# Side-chain swaps in an antibody Fv against a Coprinopsis BTB protein

The target was a BTB domain-containing protein from Coprinopsis.

Target sequence: MLQVPPSKEMQLYVRDHDYHWYFLTFIVESHLFCVPKYRFVEDSDVFCERYQITDGDDEHDVQSRIPLDVGLVDFRNFLKAFYPRQRTGTLELSDAEWISVLKLSTEWFFNDLRMEAIIQLTDADIGIIER

Starting Fv, numbered sequentially along each chain: VH: QVQLVQSGAEVKKPGSSVKVSCKASGYIFSIYFLHWVRQAPGQGLEWIGYILPKIDLIEYNQNFKDKATITADESTNTAYMELSSLRSEDTAFYFCARIRTSSTYWGQGTTVTVSS VL: DIQLTQSPSSLSASVGDRVTMSCKSSQSIYYSYRGKYALAWYQQKPGKAPKLLIYWNSNLASGVPSRFSGSGSGTDFTLTISSLQPEDIATYYCHQYYNGHTFGGGTKLEIK

A model of the two together, with the target as the first chain:
């Protein structure tokens, strides 16, 4: 029997349209990643179709664990670009990190991120001495 | 220093194929795009495509999708471009290049001549 | 596919002249992350590989004389040689790297 805690007042709350986020949980090489849903829904219809992710508010909560058959390092690097921690300036990833981003964005049809990764991997600073 | 050394000139008959090689040294071959560019006699530059060897990611100019096949062998640091169903219009000078925004390195070029 | 149209196809000028040539893109090549156009200019002399002059539309490549400059916005871009020198006889190509790669048809520069 479920017990509802007593409340001294009843309040009705409205979920904010823009800032009530939903999350996805992915399984990658025995690691759990709980990340915001919205960019996956916005940026790749192919990804969402493949993993049965809908733009719903309710039924794909964090209990659904989605296994991804990709490398752990690759997925971690992809997330650095997809959900960057850097708040100002240019996103600064190594060439190896951008290669991971390119690999997964190509596989999953995140086309805008794919194009960015290609440009970043093509870009070079003046005066770099290469061996 | 970065070097790209291409295979020698080829003379081919229409309908045959040719495979041009490009051996890279002086940089980490697997993590940079390697491009193929052609130039027909008296004409401009045409981009054919590139490969990123580490992930075998290849992109072609739409006009070359059915003509060119780009591959790479990381164990020998060598990229390849195969042209199929050769026609006289495929007679050109073919370059491999490592093209970055502020820095480019080009192979010496390979002449492919298609004649009956 | 992004098309690049160069004009004129050839031009002739005297040593010391200010020379301009045009490159027009069929669609935007503005890379908002950098706030710059993904456009390069190359110089090619007969029998030689192309040499990079300008990248990101206005950045001078290493070792390129300061008489070369790139400018433009939208889809219209210009290479300028402020004072033409005899060694500038070449064909000049624009190149976009925003989405895929495209070269323009070239502008052949000759000295009168």
């Amino acid at each position: 029997m479920l017990q509802v805690p007593p409340s001294k007042e009843m309040q009705l709350y409205v979920r904010d349209h823009d800032y009530h986020w939903y999350f996805l949980t992915f399984i990658v090489e025995s690691h759990l990643f709980c990340v915001p849903k919205y960019r996956f829904v916005e940026d790749s219809d192919v990804f969402c179709e493949r993993y049965q992710i809908t733009d719903g508010d309710d039924e794909h909560d964090v209990q659904s664990r989605i296994p991804l058959d990709v490398g752990l390092v690759d997925f971690r690097n992809f997330l650095k670009a997809f959900y960057p921690r850097q708040r100002t300036g240019t996103l600064e990833l190594s060439d190896a990190e951008w290669i991971s981003v390119l690999k997964l964005s190509t596989e999953w049809f995140f086309n805008d991120l794919r194009m960015e990764a290609i440009i970043q991997l093509t870009d070079a600073d003046i005066g770099i001495i290469e061996r | 220093q970065v070097q790209l050394v291409q295979s020698g000139a080829e003379v081919k008959k229409p309908g045959s194929s040719v495979k041009v090689s490009c051996k890279a040294s002086g940089y980490i071959f697997s993590i940079y795009f390697l491009h193929w560019v052609r130039q027909a006699p008296g004409q401009g530059l045409e981009w054919i495509g590139y490969i990123l060897p580490k992930i075998d990611l290849i992109e072609y100019n739409q006009n070359f999708k059915d003509k060119a096949t780009i591959t790479a062998d990381e164990s020998t640091n060598t990229a390849y471009m195969e042209l199929s169903s050769l026609r006289s219009e495929d007679t050109a000078f073919y370059f491999c290049a490592r093209i970055r925004t502020s820095s480019t390195y080009w192979g010496q070029g390979t002449t492919v001549t298609v004649s009956s | 596919d992004i098309q690049l149209t160069q004009s004129p196809s050839s031009l002739s000028a005297s040593v010391g002249d200010r020379v301009t040539m045009s490159c027009k893109s069929s669609q935007s090549i503005y890379y908002s992350y950098r706030g710059k156009y993904a456009l390069a200019w190359y110089q090619q002399k007969p029998g030689k590989a192309p040499k990079l002059l300008i990248y990101w539309n206005s950045n001078l490549a290493s070792g390129v004389p300061s008489r070369f400059s790139g400018s433009g916005s939208g889809t219209d871009f210009t290479l300028t040689i402020s004072s033409l020198q005899p060694e500038d006889i070449a064909t000049y190509y624009c190149h976009q790297y925003y989405n895929g790669h495209t070269f323009g048809g070239g502008t052949k520069l000759e000295i009168k």

All structures and outcomes were computed from models of the interface rather than measured.

## 1. Light R34K

Light R34K outperformed the starting design in silico and became the template, the base for further swaps. In CDR-L1, both arginine and lysine formed a salt bridge with target D123. Either positive group suited this acidic helix residue, and the contacts did not explain the preference for lysine.

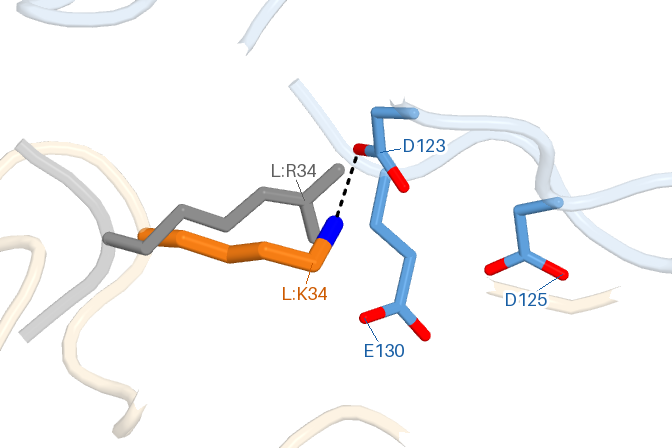
Light R34K near target D123, D125 and E130, with the old side chain gray, the new one orange and target residues blue. Only one of the repeated predictions is pictured each time, with dashes for its possible hydrogen bonds; the discussion ignores those that don't recur across predictions.

## 2. Heavy L52F + heavy T101Y + light Y97W

Heavy L52F + heavy T101Y + light Y97W ranked far lower than the template and was dropped. In CDR-H3, heavy T101 had hydrogen-bonded to target T122, D123 and A124, largely through their backbone. Tyrosine merely rested against target D123, and light W56 also lost its hydrogen bond to that residue.

Heavy F52 leaned on target I99, which leucine had only grazed, while light W97 lost tyrosine's faint contact with target I119. Crowding at heavy 101 was a plausible cause, though no swap was tested alone.

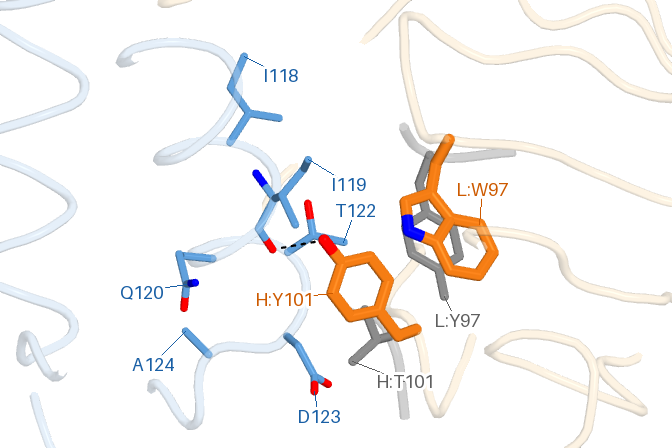
Heavy T101Y and light Y97W beside target I118, I119, Q120, T122, D123 and A124.

## 3. Heavy I55W + heavy E59Y + light Y33Q

Heavy I55W + heavy E59Y + light Y33Q was far inferior by the score, so the template stayed. In CDR-H2, heavy I55 had nestled against target I99, L102 and K103, but the bulkier tryptophan kept only I99. Heavy Y59 hydrogen-bonded to target R114, giving up glutamate's salt bridge. Light Q33 only brushed target T90 and L91, where tyrosine had fitted closely. The whole pose shifted, leaving the cost hard to assign.

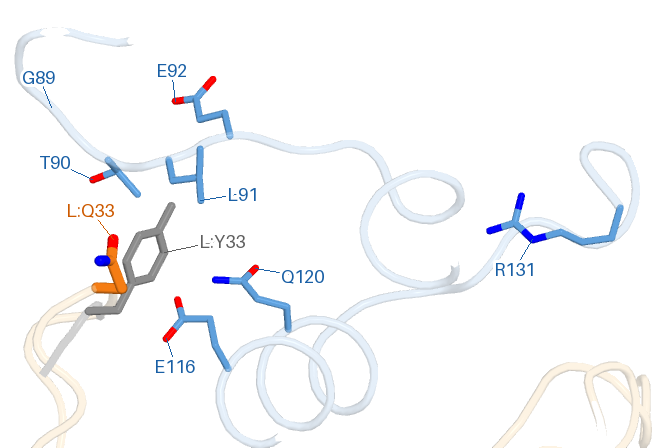
Light Y33Q with target T90, L91, E116 and Q120 among the surrounding residues.

## 4. Heavy Y32K + heavy K54L + heavy S102M

Heavy Y32K + heavy K54L + heavy S102M underperformed by a wide margin in silico and was discarded. Heavy K32 gained a salt bridge with target D95, and heavy L54 settled against target I99, both previously marginal contacts. However, methionine lacked the hydroxyl of heavy S102, and the hydrogen bond to the target A124 backbone vanished. Heavy R100 and T101 lost packing too, suggesting that a disturbed CDR-H3 outweighed the gains.

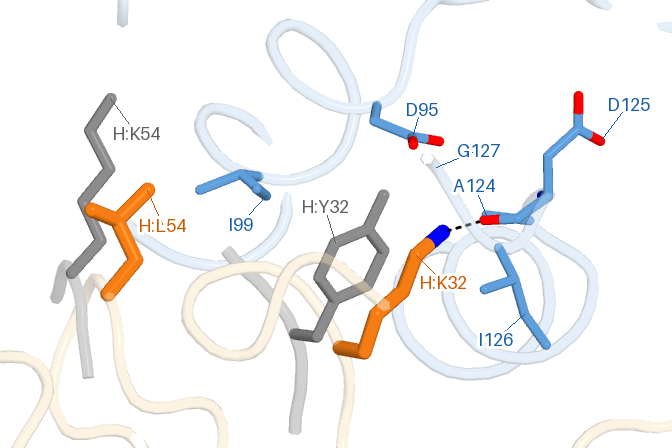
Heavy Y32K and heavy K54L with target D95, I99 and A124 through G127.

## 5. Heavy I28T

Heavy I28T ranked level with the template and was not kept. Neither side chain held a lasting target contact from this CDR-H1 position, which probably explained the indifference.

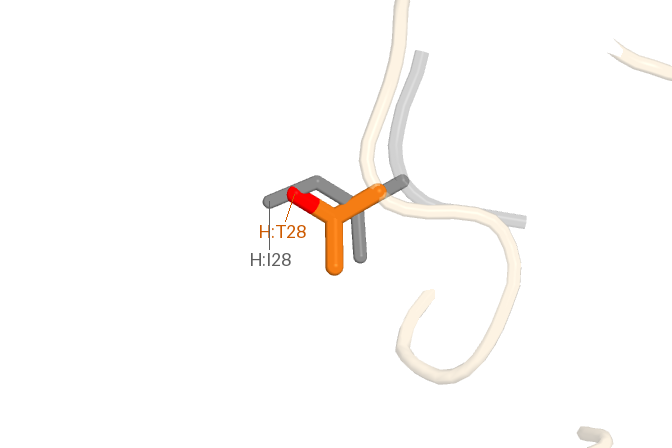
Heavy I28T, with no target residue close enough to be drawn.

## 6. Heavy S103P

Heavy S103P was inferior by the score and was set aside. Serine had skimmed target I126, whereas proline lay against target E130. Meanwhile, heavy R100 lost its packing against target A124, and heavy T101 against target T122. Proline restricts the backbone and may have bent CDR-H3 out of its preferred shape.

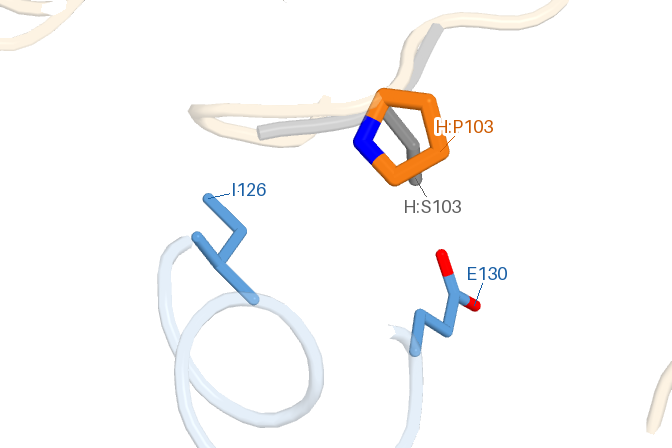
Heavy S103P beside target I126 and E130.

## 7. Heavy I31K

Heavy I31K ranked far lower, and isoleucine stayed. This CDR-H1 residue had made a hydrophobic contact with target I99, and lysine found no stable partner. A charged, flexible side chain was apparently a poor cover for that nonpolar spot on the helix.

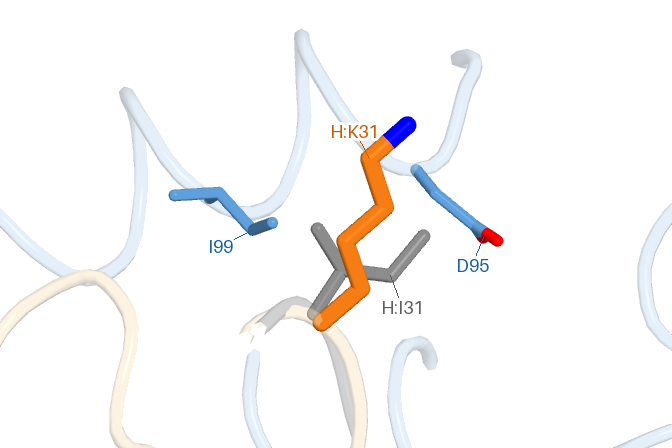
Heavy I31K near target D95 and I99.

## 8. Light Y97V

Light Y97V underperformed the template in silico and was dropped. Both residues only grazed target I119 from CDR-L3. Elsewhere, heavy T101 traded packing for a hydrogen bond at target T122, and light Y33 lost packing against target L91. The tyrosine may have supported neighbouring loops in a way valine could not.

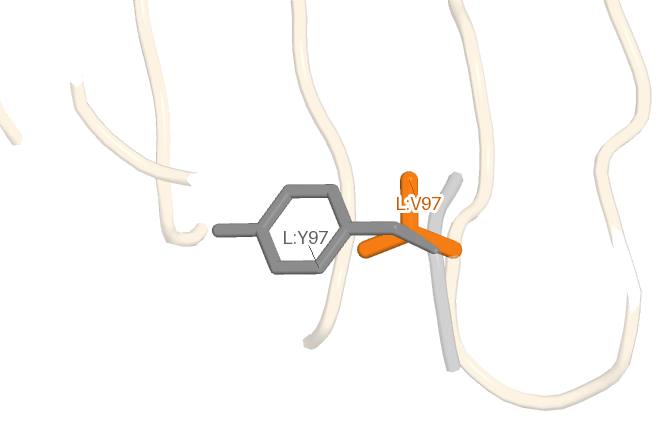
Light Y97V, with no target residue within drawing range.

## 9. Heavy Y32H

Heavy Y32H left the score essentially unchanged and was not adopted. Tyrosine's contact with target D95 had been tenuous, so histidine probably sacrificed little by losing it.

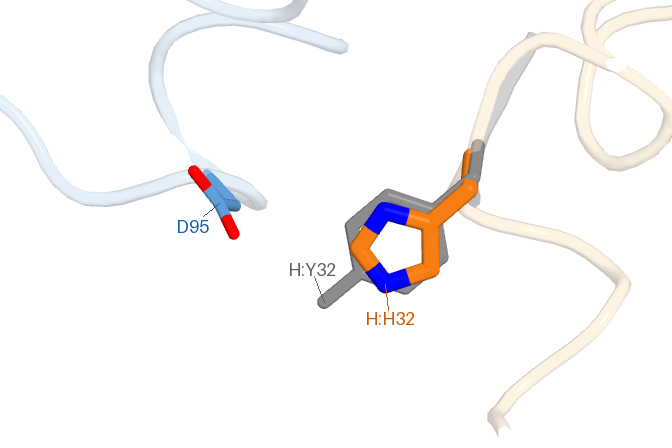
Heavy Y32H near target D95.

## 10. Heavy L57F + heavy R98N + light Y33S

Heavy L57F + heavy R98N + light Y33S was superior by the score and became the template. In CDR-H2, heavy F57 kept leucine's contacts with target L102 and T106, and its broader ring also reached target R114 and I118. Light S33 abandoned target T90 and L91 for a hydrogen bond to target E116.

Heavy R98, paired with target E130 in the starting model, had no dependable partner in the outgoing template. Asparagine lightly met target I126, against which heavy Y27 and Y32 now packed. Any of these changes could have contributed.

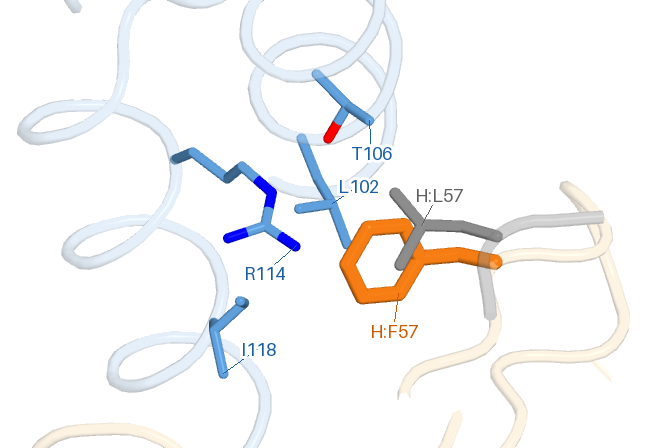
Heavy L57F with target L102, T106, R114 and I118.

## 11. Heavy F57E

Heavy F57E performed on a par with the template in silico, so phenylalanine remained. Glutamate still lay against target L102 and T106. It lost target I118 but added a hydrogen bond to target T106 and a salt bridge with target R114. At this partly polar patch, those bonds seemingly offset the lost ring.

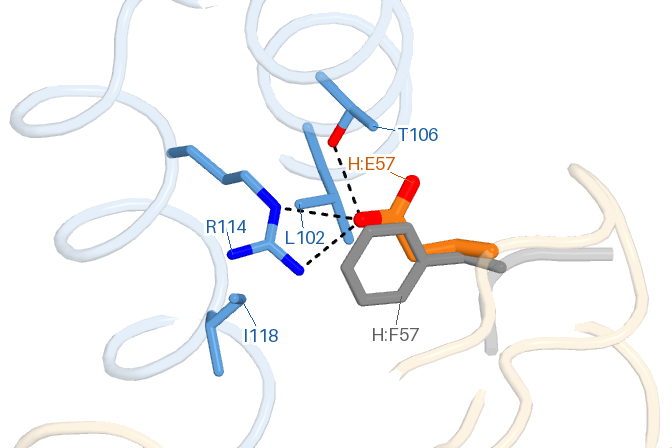
Heavy F57E among target L102, T106, R114 and I118.

## 12. Heavy I28S + heavy F33S + light N99L

Heavy I28S + heavy F33S + light N99L fell far lower in the ranking and was discarded. Heavy I28 had by now come to rest against target I129, which serine scarcely reached. Heavy F33S removed an aromatic contact with target I118, and light N99L lost contact with target M115. Uncovering this hydrophobic surface was probably costly, though each swap's share was unknown.

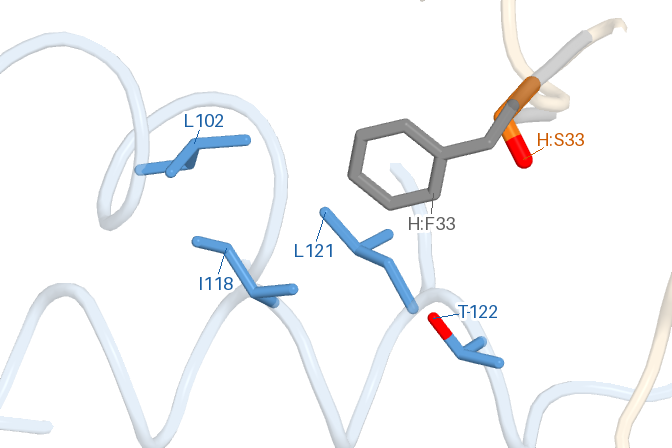
Heavy F33S with target L102, I118, L121 and T122.

## 13. Heavy N98R + light Y98E

Heavy N98R + light Y98E was inferior to the template by the score and was not kept. The restored arginine held no target contact. Heavy Y27 left target I126, and heavy Y32 lost hydrogen bonds to the target D125 and G127 backbone. In CDR-L3, glutamate only skirted target M115, a nonpolar side chain that tyrosine's ring had covered. Either swap could have been responsible.

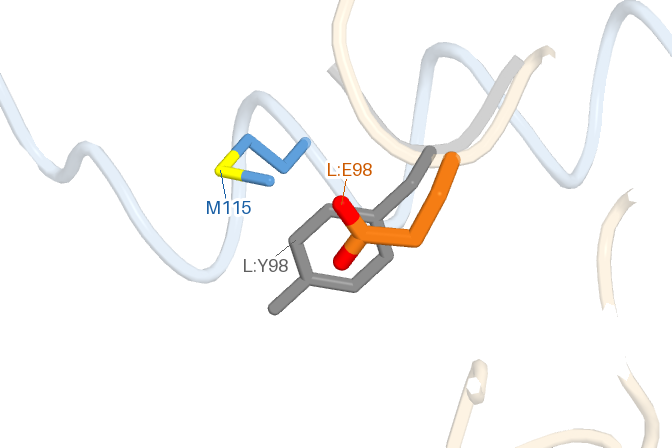
Light Y98E beside target M115.

## 14. Heavy Y32H + light Y31V

Heavy Y32H + light Y31V ranked higher and became the template. Heavy H32 retained contact with target I126 and a hydrogen bond to the target G127 backbone, but gave up tyrosine's bonds to target D95 and D125. Light V31 let go of target E116 and kept target I119, while light K34 gained packing against target I119 and D123.

The smaller valine may have made room for that lysine. Heavy Y32H had been neutral alone, but on a different template, so the credit remained uncertain.

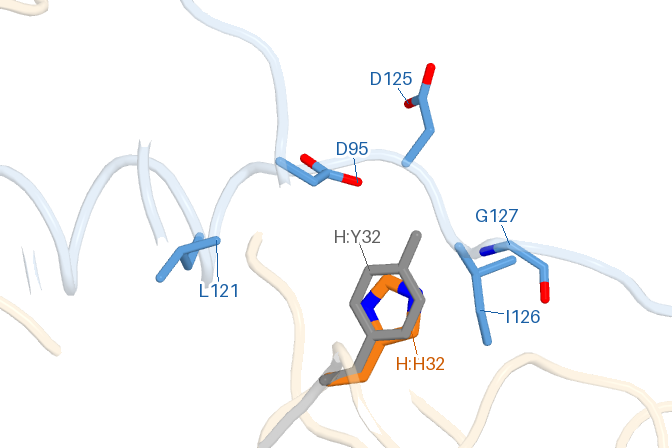
Heavy Y32H with target D95, L121, D125, I126 and G127.

## 15. Heavy F57Y

Heavy F57Y tied with the template in silico and was not adopted. The ring still met target L102, T106 and I118, while a hydrogen bond replaced packing against target R114, apparently an even trade.

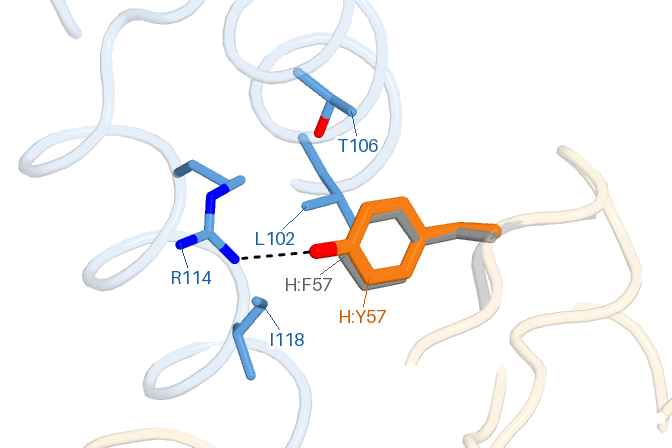
Heavy F57Y beside target L102, T106, R114 and I118.

## What the predictions favored

The best design was candidate 14, carrying heavy Y32H + L57F + R98N and light Y31V + Y33S + R34K. It ranked far higher than the start, with a confidently predicted interface.

Final sequence: VH: QVQLVQSGAEVKKPGSSVKVSCKASGYIFSIHFLHWVRQAPGQGLEWIGYILPKIDFIEYNQNFKDKATITADESTNTAYMELSSLRSEDTAFYFCANIRTSSTYWGQGTTVTVSS VL: DIQLTQSPSSLSASVGDRVTMSCKSSQSIYVSSKGKYALAWYQQKPGKAPKLLIYWNSNLASGVPSRFSGSGSGTDFTLTISSLQPEDIATYYCHQYYNGHTFGGGTKLEIK

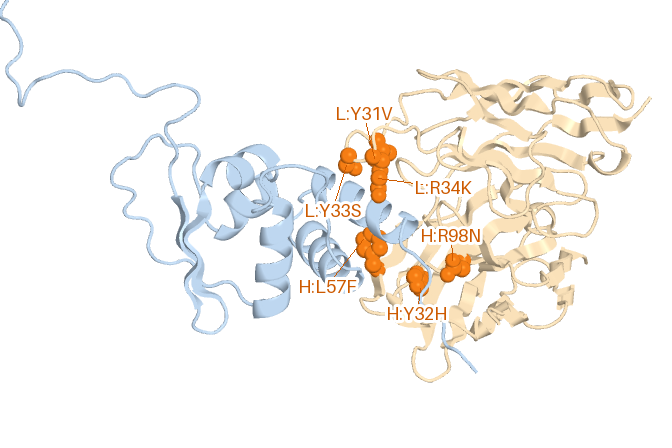
The final complex, with the target pale blue, the binder pale orange and side chains that differ from the start as orange spheres.

The predictions favored hydrophobic cover for the target's helices: heavy I31 and I55 at target I99, heavy F33 at target I118 and L121, light V31 at target I119, and light Y98 at target M115. Heavy I31 had the clearest individual support. Heavy 57 accepted phenylalanine, tyrosine or glutamate about equally.

Polar sites were matched by heavy E59 at target R114, light S33 at target E116, and light K34, W56 and heavy T101 around target D123. Lysine was preferred to arginine at light 34. The target's G127–I129 loop paired with the CDR-H1 backbone, while heavy Y27 and H32 covered target I126.

The changes to avoid, by these predictions, were lysine at heavy 31, proline at heavy 103 and valine at light 97. Combined swaps also argued, less directly, against bulk at heavy 55, 101 or 102 and against removing the rings at heavy 33 or light 98.